# An antibody Fv against an anti-sigma factor antagonist

Target, an anti-sigma factor antagonist from Actinoplanes aureus (possibly one domain of it): MPAGIGATAIATVTEDRSDVAVLHLRGELDADTAPQLQATLSQLLERPVPRIVVDLTALKFCDSVGLSALITSRQVILARGGWLRLAGANPFLAALLDTVGLSTYFPTFPSVAAALDA

Starting antibody Fv: VH: DVQLQESGPSLVKPSQTLSLTCSVTGDSITNYLLSWIRKFPGNRLEYMGYVLSGSFKFYNPSLKSRISITRDTSKNQYYLDLNSVTTEDTATYYCANELGDYWGQGTLVTVSA VL: DIVLTQSPATLSVTPGNSVSLSCRASQSVYYALHWYQQKSHESPRLLIKARDIRASGIPSRFSGSGSGTDFTLSINSVETEDFGMYFCQQGFLPPWTFGGGTKLEIK

Backbone model:
Amino acid sequence: MPAGIGATAIATVTEDRSDVAVLHLRGELDADTAPQLQATLSQLLERPVPRIVVDLTALKFCDSVGLSALITSRQVILARGGWLRLAGANPFLAALLDTVGLSTYFPTFPSVAAALDA
Amino acid sequence: DVQLQESGPSLVKPSQTLSLTCSVTGDSITNYLLSWIRKFPGNRLEYMGYVLSGSFKFYNPSLKSRISITRDTSKNQYYLDLNSVTTEDTATYYCANELGDYWGQGTLVTVSA
Amino acid sequence: DIVLTQSPATLSVTPGNSVSLSCRASQSVYYALHWYQQKSHESPRLLIKARDIRASGIPSRFSGSGSGTDFTLSINSVETEDFGMYFCQQGFLPPWTFGGGTKLEIK
Repeated sequence: MPAGIGATAIATVTEDRSDVAVLHLRGELDADTAPQLQATLSQLLERPVPRIVVDLTALKFCDSVGLSALITSRQVILARGGWLRLAGANPFLAALLDTVGLSTYFPTFPSVAAALDA
Repeated sequence: DVQLQESGPSLVKPSQTLSLTCSVTGDSITNYLLSWIRKFPGNRLEYMGYVLSGSFKFYNPSLKSRISITRDTSKNQYYLDLNSVTTEDTATYYCANELGDYWGQGTLVTVSA
Repeated sequence: DIVLTQSPATLSVTPGNSVSLSCRASQSVYYALHWYQQKSHESPRLLIKARDIRASGIPSRFSGSGSGTDFTLSINSVETEDFGMYFCQQGFLPPWTFGGGTKLEIK
């Protein structure tokens, strides 16, 4: 079974180069799935200088409780000199992020490739 | 230098709405996740909620539908409204940014008949 | 809600001695654990963020450690200005919560 597919799988990680993690989100990010994302992010934050691209390409929905995991992780990432970039939001999700004011809070990119090249 | 200052009434009657203002100087409030925190008698702290933008907010479920946090970027202020207060809402109220780098001085609000 | 239990409730110490304050979480908060100091009639002051990162301007005698559910604030060579309340706060899962505090007082 591919990672990130199914009722309980929200996040998988792939490595790009030795120093950037790509966190692939799938399905719906909400109160039920946010703990899975937070646990995955917390493991990435063990890195001395975390550099993370959050791939939103397969994410269908997110709510404010789900988004809080990203906000919390950003604080730690910046404190360690790293970065967190969002990539690949579909038009509905991109409009949602803009409407709630998060598009200026997180650097956003149209694709994972663009976020990696930034 | 970023500074936060709470203002509002020091005495509120039960069943009324407690309304507080946090005024921010030294930077735009749009750069911060802005919080309200209160300290009860006996040194218990409670994180009440936050606002990042006009539509991104979080409220502590313990306050149910009684709480509202809003902001006005043209005045560089953000606000707390707490409805239907009781004596259990007597506390010192603080505004702060998310990381706690900047706190207001706090304002004691007493709820008493 | 994630419950943070601080111990001891009160810690009496002679200036110059070192102390450790404990914060235990009801579930893993990973390293999303912060420490604040609050002296009488003052606002809380951030000491340690994210388990072990000293906030700007905090003296090196303050340090944080731990992980998961078990966290420690250490103060080497306590100074008279250090007496007051100390709170831990988790920022892992909303609602973000505080511990009940440890009072550090002169022996």

Residues are numbered sequentially along each chain, not by an antibody scheme. All structures and outcomes here came from computational modelling, and none was measured.

The site spanned the target's helical stretches around Q38–E46 and S64–R80, plus V100–Y105, which is mostly loop. At the start, heavy-chain CDR-H2 covered hydrophobic target residues including L67, I71, V100 and L102, while CDR-H3 met Q75. The light-chain loops lay across target Q38–L45 and V76–R80.

## 1. Heavy-chain N31G

N31G ranked about level with the starting design and was not kept. This CDR-H1 asparagine had no stable contact, and glycine only grazed target Y105, so there was probably little to lose.

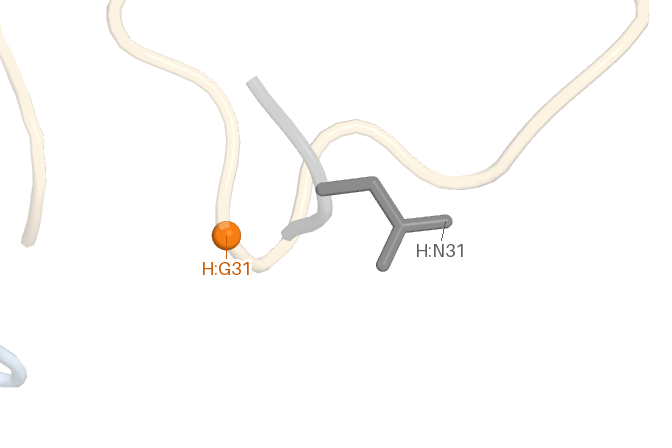
Heavy-chain N31G, with no target residue near enough to draw; close-ups show the old side chain in gray, the new in orange and target residues in blue. Throughout, dashed lines are the polar contacts of just the one model drawn; the description keeps to bonds found in a majority of the models.

## 2. Light-chain Y31I

Y31I made no clear difference in silico and was set aside. In CDR-L1, tyrosine had rested against target L45 and V76, whereas isoleucine met L45 and E46. Either side chain could apparently supply the nonpolar surface that L45 favors.

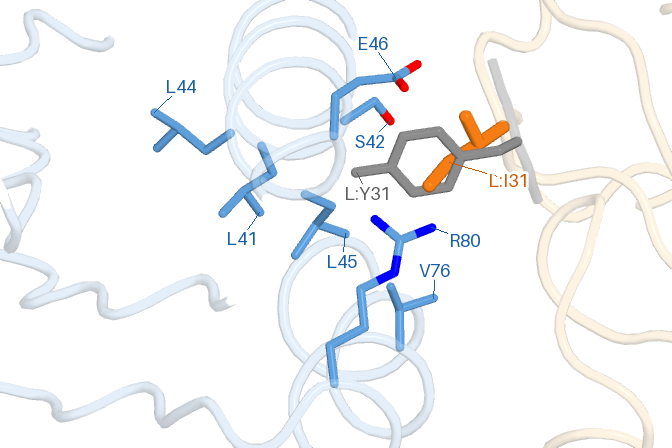
Light-chain Y31I beside target L45, E46 and V76.

## 3. Heavy-chain L52Q

L52Q was far less likely to bind, by the model, and was dropped. The CDR-H2 leucine had nestled against target L102 and Y105, but the glutamine variant could not be placed reliably. A polar amide is plausibly costly to bury in this hydrophobic patch.

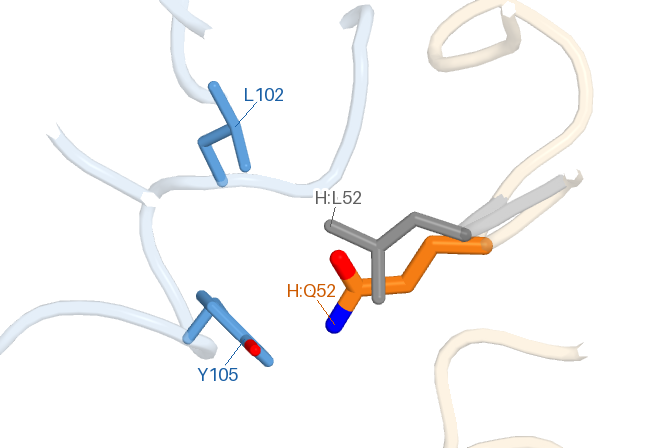
Heavy-chain L52Q, laid onto the earlier design's pose, near target L102 and Y105.

## 4. Heavy-chain S53N

S53N ranked neither better nor worse, so serine stayed. This CDR-H2 position traded contact with target V100 for a hydrogen bond to the G101 backbone, and heavy-chain E98 gained a salt bridge to target R74. New polar bonds need not bring a net gain, since they replace bonds to water.

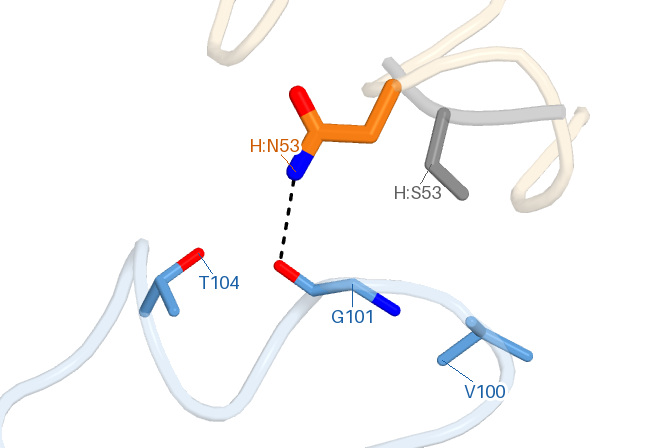
Heavy-chain S53N with target V100, G101 and T104.

## 5. Heavy-chain E98Y

E98Y was expected to hurt binding and was rejected. The CDR-H3 glutamate had hydrogen-bonded to target Q75 and Y105, while tyrosine merely leaned on T72. The ring apparently could not replace a carboxylate that accepted hydrogen bonds from both neighbors.

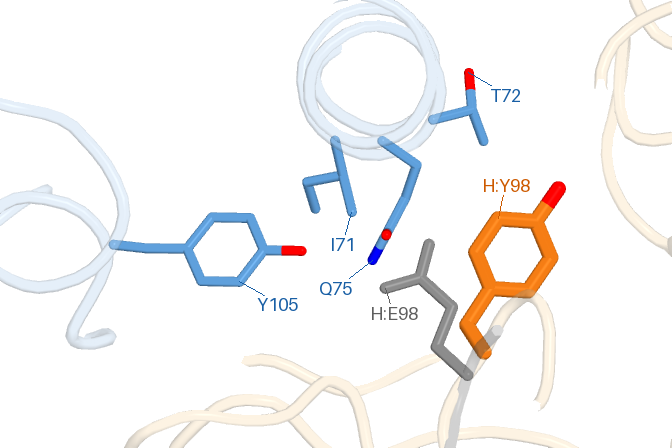
Heavy-chain E98Y among target T72, Q75 and Y105.

## 6. Heavy-chain L52Y

L52Y underperformed the starting design in silico and went no further. Tyrosine kept target Y105, reached V100 and hydrogen-bonded to the G101 backbone, but gave up L102. Heavy-chain Y50 also lost its hydrogen bond to target S68. The ring may have been too bulky for leucine's place.

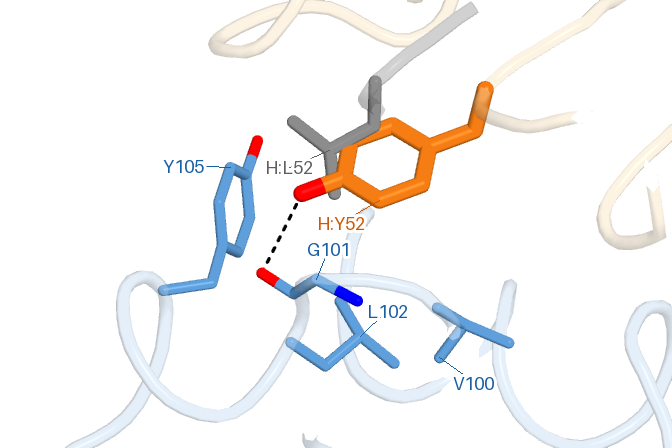
Heavy-chain L52Y against target V100, G101, L102 and Y105.

## 7. Heavy-chain L33F

With L33F the ranking hardly moved, and leucine remained. It had only brushed target I71 from CDR-H1, and phenylalanine found no lasting partner. The added bulk seemed to bring no useful surface to the interface.

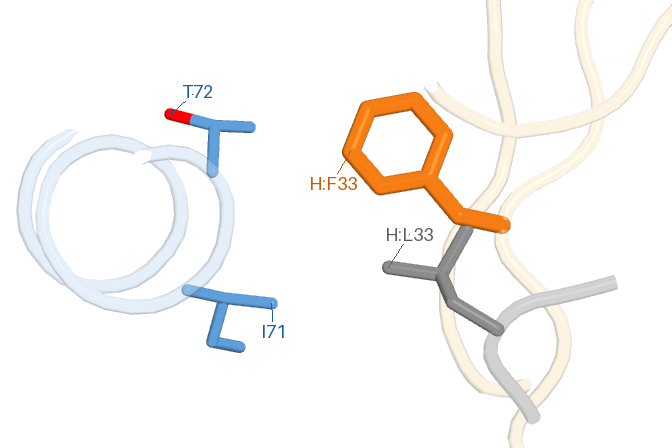
Heavy-chain L33F near target I71 and T72.

## 8. Light-chain I53S

I53S ranked far worse and was discarded. The CDR-L2 isoleucine had lain against target A79 and R80, and with serine the model found no dependable arrangement of the complex. Arginine has a long hydrocarbon stem, which a small polar residue would probably cover poorly.

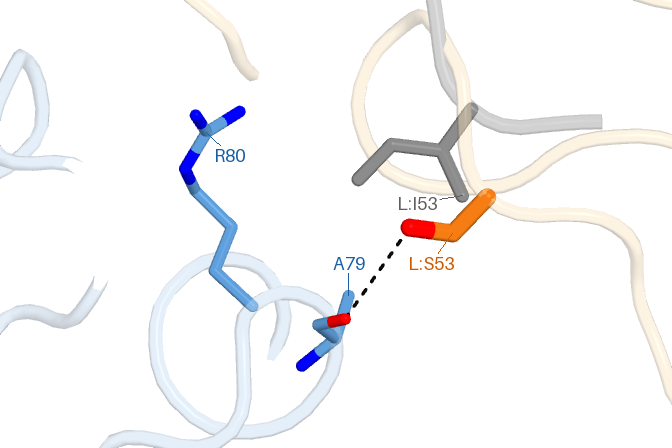
Light-chain I53S beside target A79 and R80.

## 9. Light-chain R51E

R51E was expected to hurt binding badly and was not adopted. The CDR-L2 arginine sat near target R80, so reversing its charge might have relieved repulsion, yet no trustworthy complex emerged. The contacts did not explain this. One possibility is that glutamate was unwelcome near target E46 or light-chain D52.

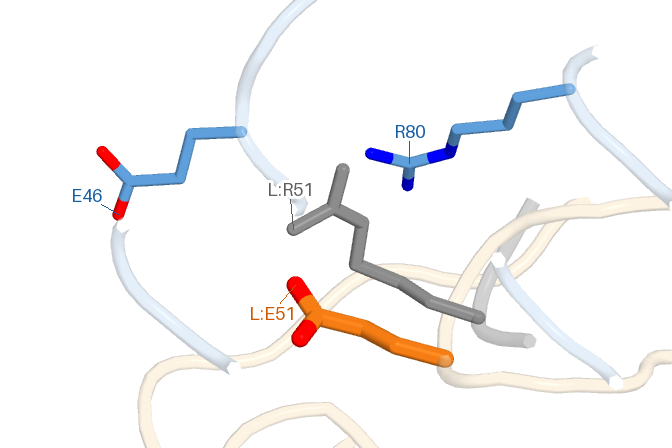
Light-chain R51E with target E46 and R80.

## 10. Heavy-chain L52M

L52M performed much like the starting design in silico and was passed over. Methionine touched target I71 instead of L102 and Y105. A flexible hydrophobic side chain seemed acceptable here, though it only exchanged one part of the patch for another.

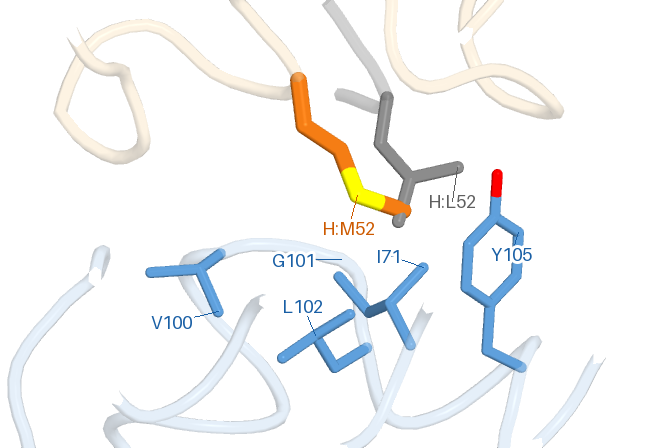
Heavy-chain L52M with target I71, L102 and Y105.

## 11. Heavy-chain F56I

By the model, F56I was less likely to bind, so phenylalanine stayed. Its ring in CDR-H2 had spanned target S64, L67, I71 and V100, of which isoleucine held only I71 and V100. Heavy-chain L52 also lost target L102. Polar contacts gained elsewhere apparently could not make up for the reduced hydrophobic coverage.

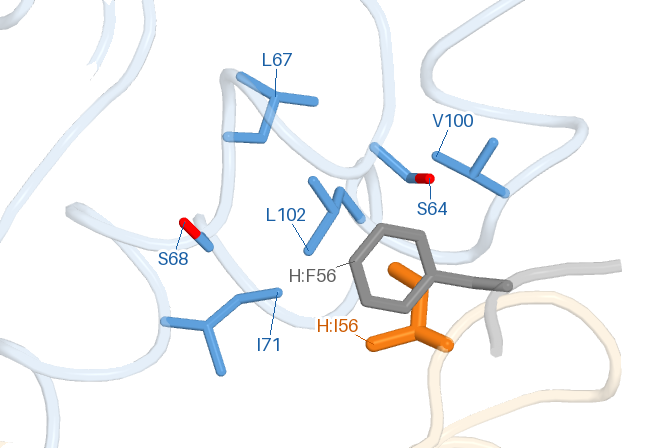
Heavy-chain F56I facing target S64, L67, I71 and V100.

## 12. Heavy-chain L52I

L52I outperformed the starting design in silico and became the best design so far. Isoleucine kept target L102 and Y105 while adding I71. Nearby, heavy-chain N31 gained a hydrogen bond to target T104, and heavy-chain S53 one to the G101 backbone. Branching closer to the backbone seemingly let isoleucine join the surfaces that leucine and methionine had covered separately.

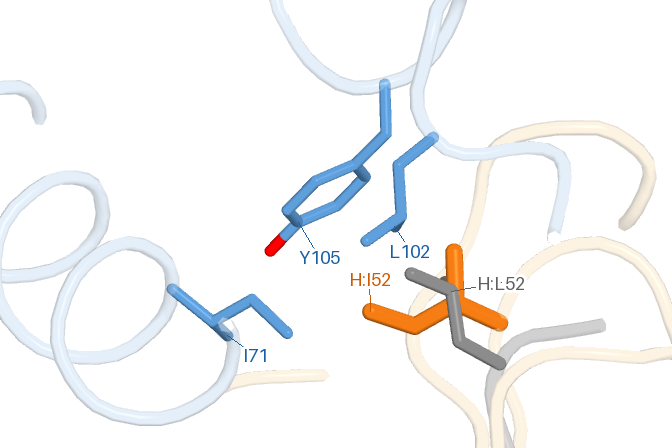
Heavy-chain L52I against target I71, L102 and Y105.

## 13. Heavy-chain S53L

S53L ranked about even with the best design so far and was not carried forward. Leucine gave up serine's hydrogen bond to the target G101 backbone and only skimmed V100 and G101. The pose shifted, taking heavy-chain I52 away from target L102 and Y105. New contacts, including a hydrogen bond from light-chain K49 to target Q75, may have compensated.

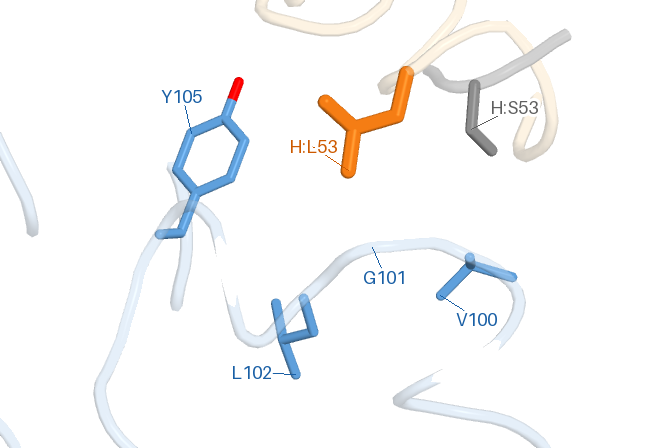
Heavy-chain S53L near target V100, G101, L102 and Y105, with the old binder laid onto the new pose.

## 14. Light-chain W96Y

W96Y was expected to help binding and joined heavy-chain L52I in the best design so far. The CDR-L3 tryptophan had made only glancing contact with target T72 and Q75, whereas tyrosine hydrogen-bonded to Q75. A smaller ring tipped with a hydroxyl probably suited that amide better, even though heavy-chain L99 lost contact with it.

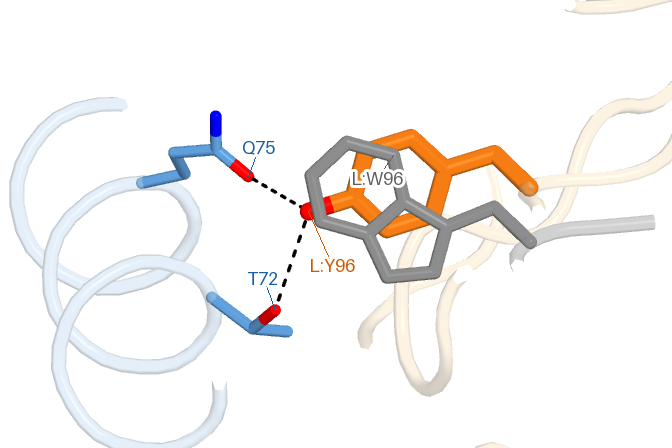
Light-chain W96Y beside target T72 and Q75.

## 15. Light-chain L93N

L93N ranked better than the best design so far and was added to it. This CDR-L3 leucine had no consistent partner, and asparagine came only just within reach of target T72. Light-chain Y31 meanwhile lost target S42 and E46, so the contacts did not account for the gain.

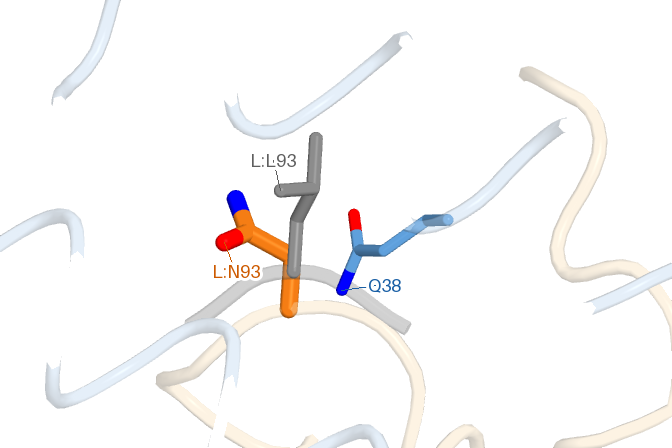
Light-chain L93N with target Q38.

## 16. Light-chain I53L

I53L underperformed the best design so far in silico, so isoleucine was retained. Both side chains lay against target R80, leaving no changed contact to blame. Together with the serine result, this suggested that the position depended on isoleucine's shape as well as its hydrophobicity.

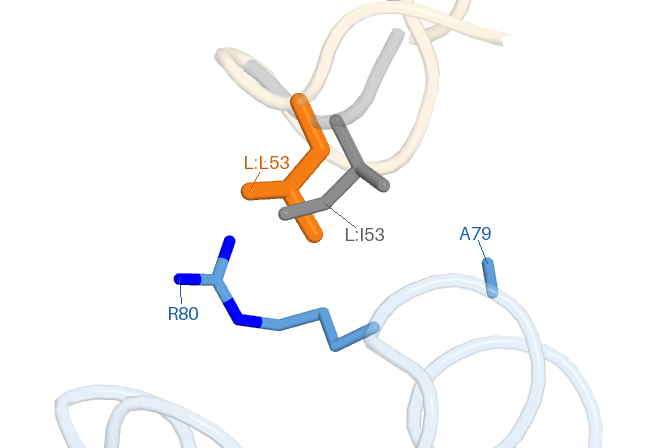
Light-chain I53L next to target A79 and R80.

## 17. Heavy-chain Y32K

Y32K was more likely to bind, by the model, than the best design so far, and was kept. Neither residue made a stable target contact from this CDR-H1 position, but heavy-chain L99 regained target Q75. The effect may have been indirect, and its cause remained unclear.

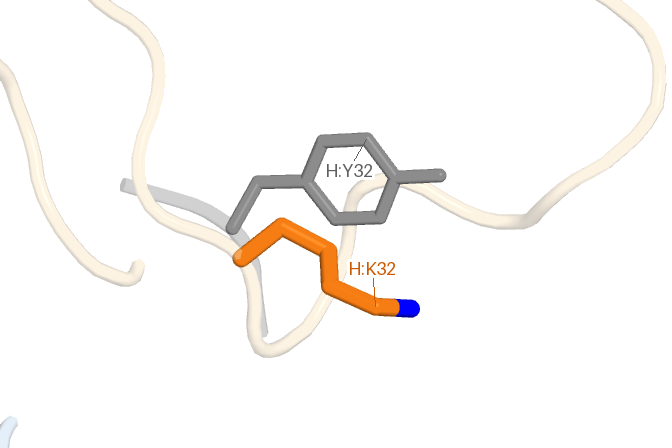
Heavy-chain Y32K, with no target residue near enough to draw.

## The resulting design

The best design overall carried heavy-chain Y32K+L52I and light-chain L93N+W96Y. It ranked far better than the start, and its interface was predicted with confidence.

Final sequence: VH: DVQLQESGPSLVKPSQTLSLTCSVTGDSITNKLLSWIRKFPGNRLEYMGYVISGSFKFYNPSLKSRISITRDTSKNQYYLDLNSVTTEDTATYYCANELGDYWGQGTLVTVSA VL: DIVLTQSPATLSVTPGNSVSLSCRASQSVYYALHWYQQKSHESPRLLIKARDIRASGIPSRFSGSGSGTDFTLSINSVETEDFGMYFCQQGFNPPYTFGGGTKLEIK

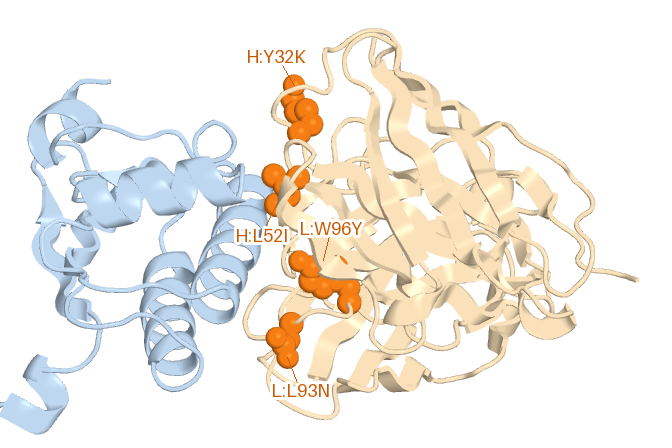
The whole final complex, with the target in pale blue, the binder in pale orange and side chains that differ from the start as orange spheres.

## What this target wants from a binder

The predictions favor close hydrophobic coverage of target L67, I71, V100, L102 and Y105, with isoleucine at heavy-chain 52 and a broad phenylalanine ring at heavy-chain 56. Around target R74, Q75 and Y105, they favor polar partners: glutamate at heavy-chain 98 reaching all three, and tyrosine at light-chain 96 bonding to Q75. At target R80, they favor isoleucine at light-chain 53, beside the salt bridge from light-chain D52.

Asparagine at light-chain 93 and lysine at heavy-chain 32 are also preferred, without a clear structural reason. Position 31 of both chains and heavy-chain 33 and 53 tolerated the mutations tried.

The predictions argue against polar or bulky aromatic residues at heavy-chain 52, a smaller side chain at heavy-chain 56, and a ring in place of the acid at heavy-chain 98. They also disfavor serine or even leucine at light-chain 53, and reversing the charge of light-chain R51, however unfavorable it looks beside target R80.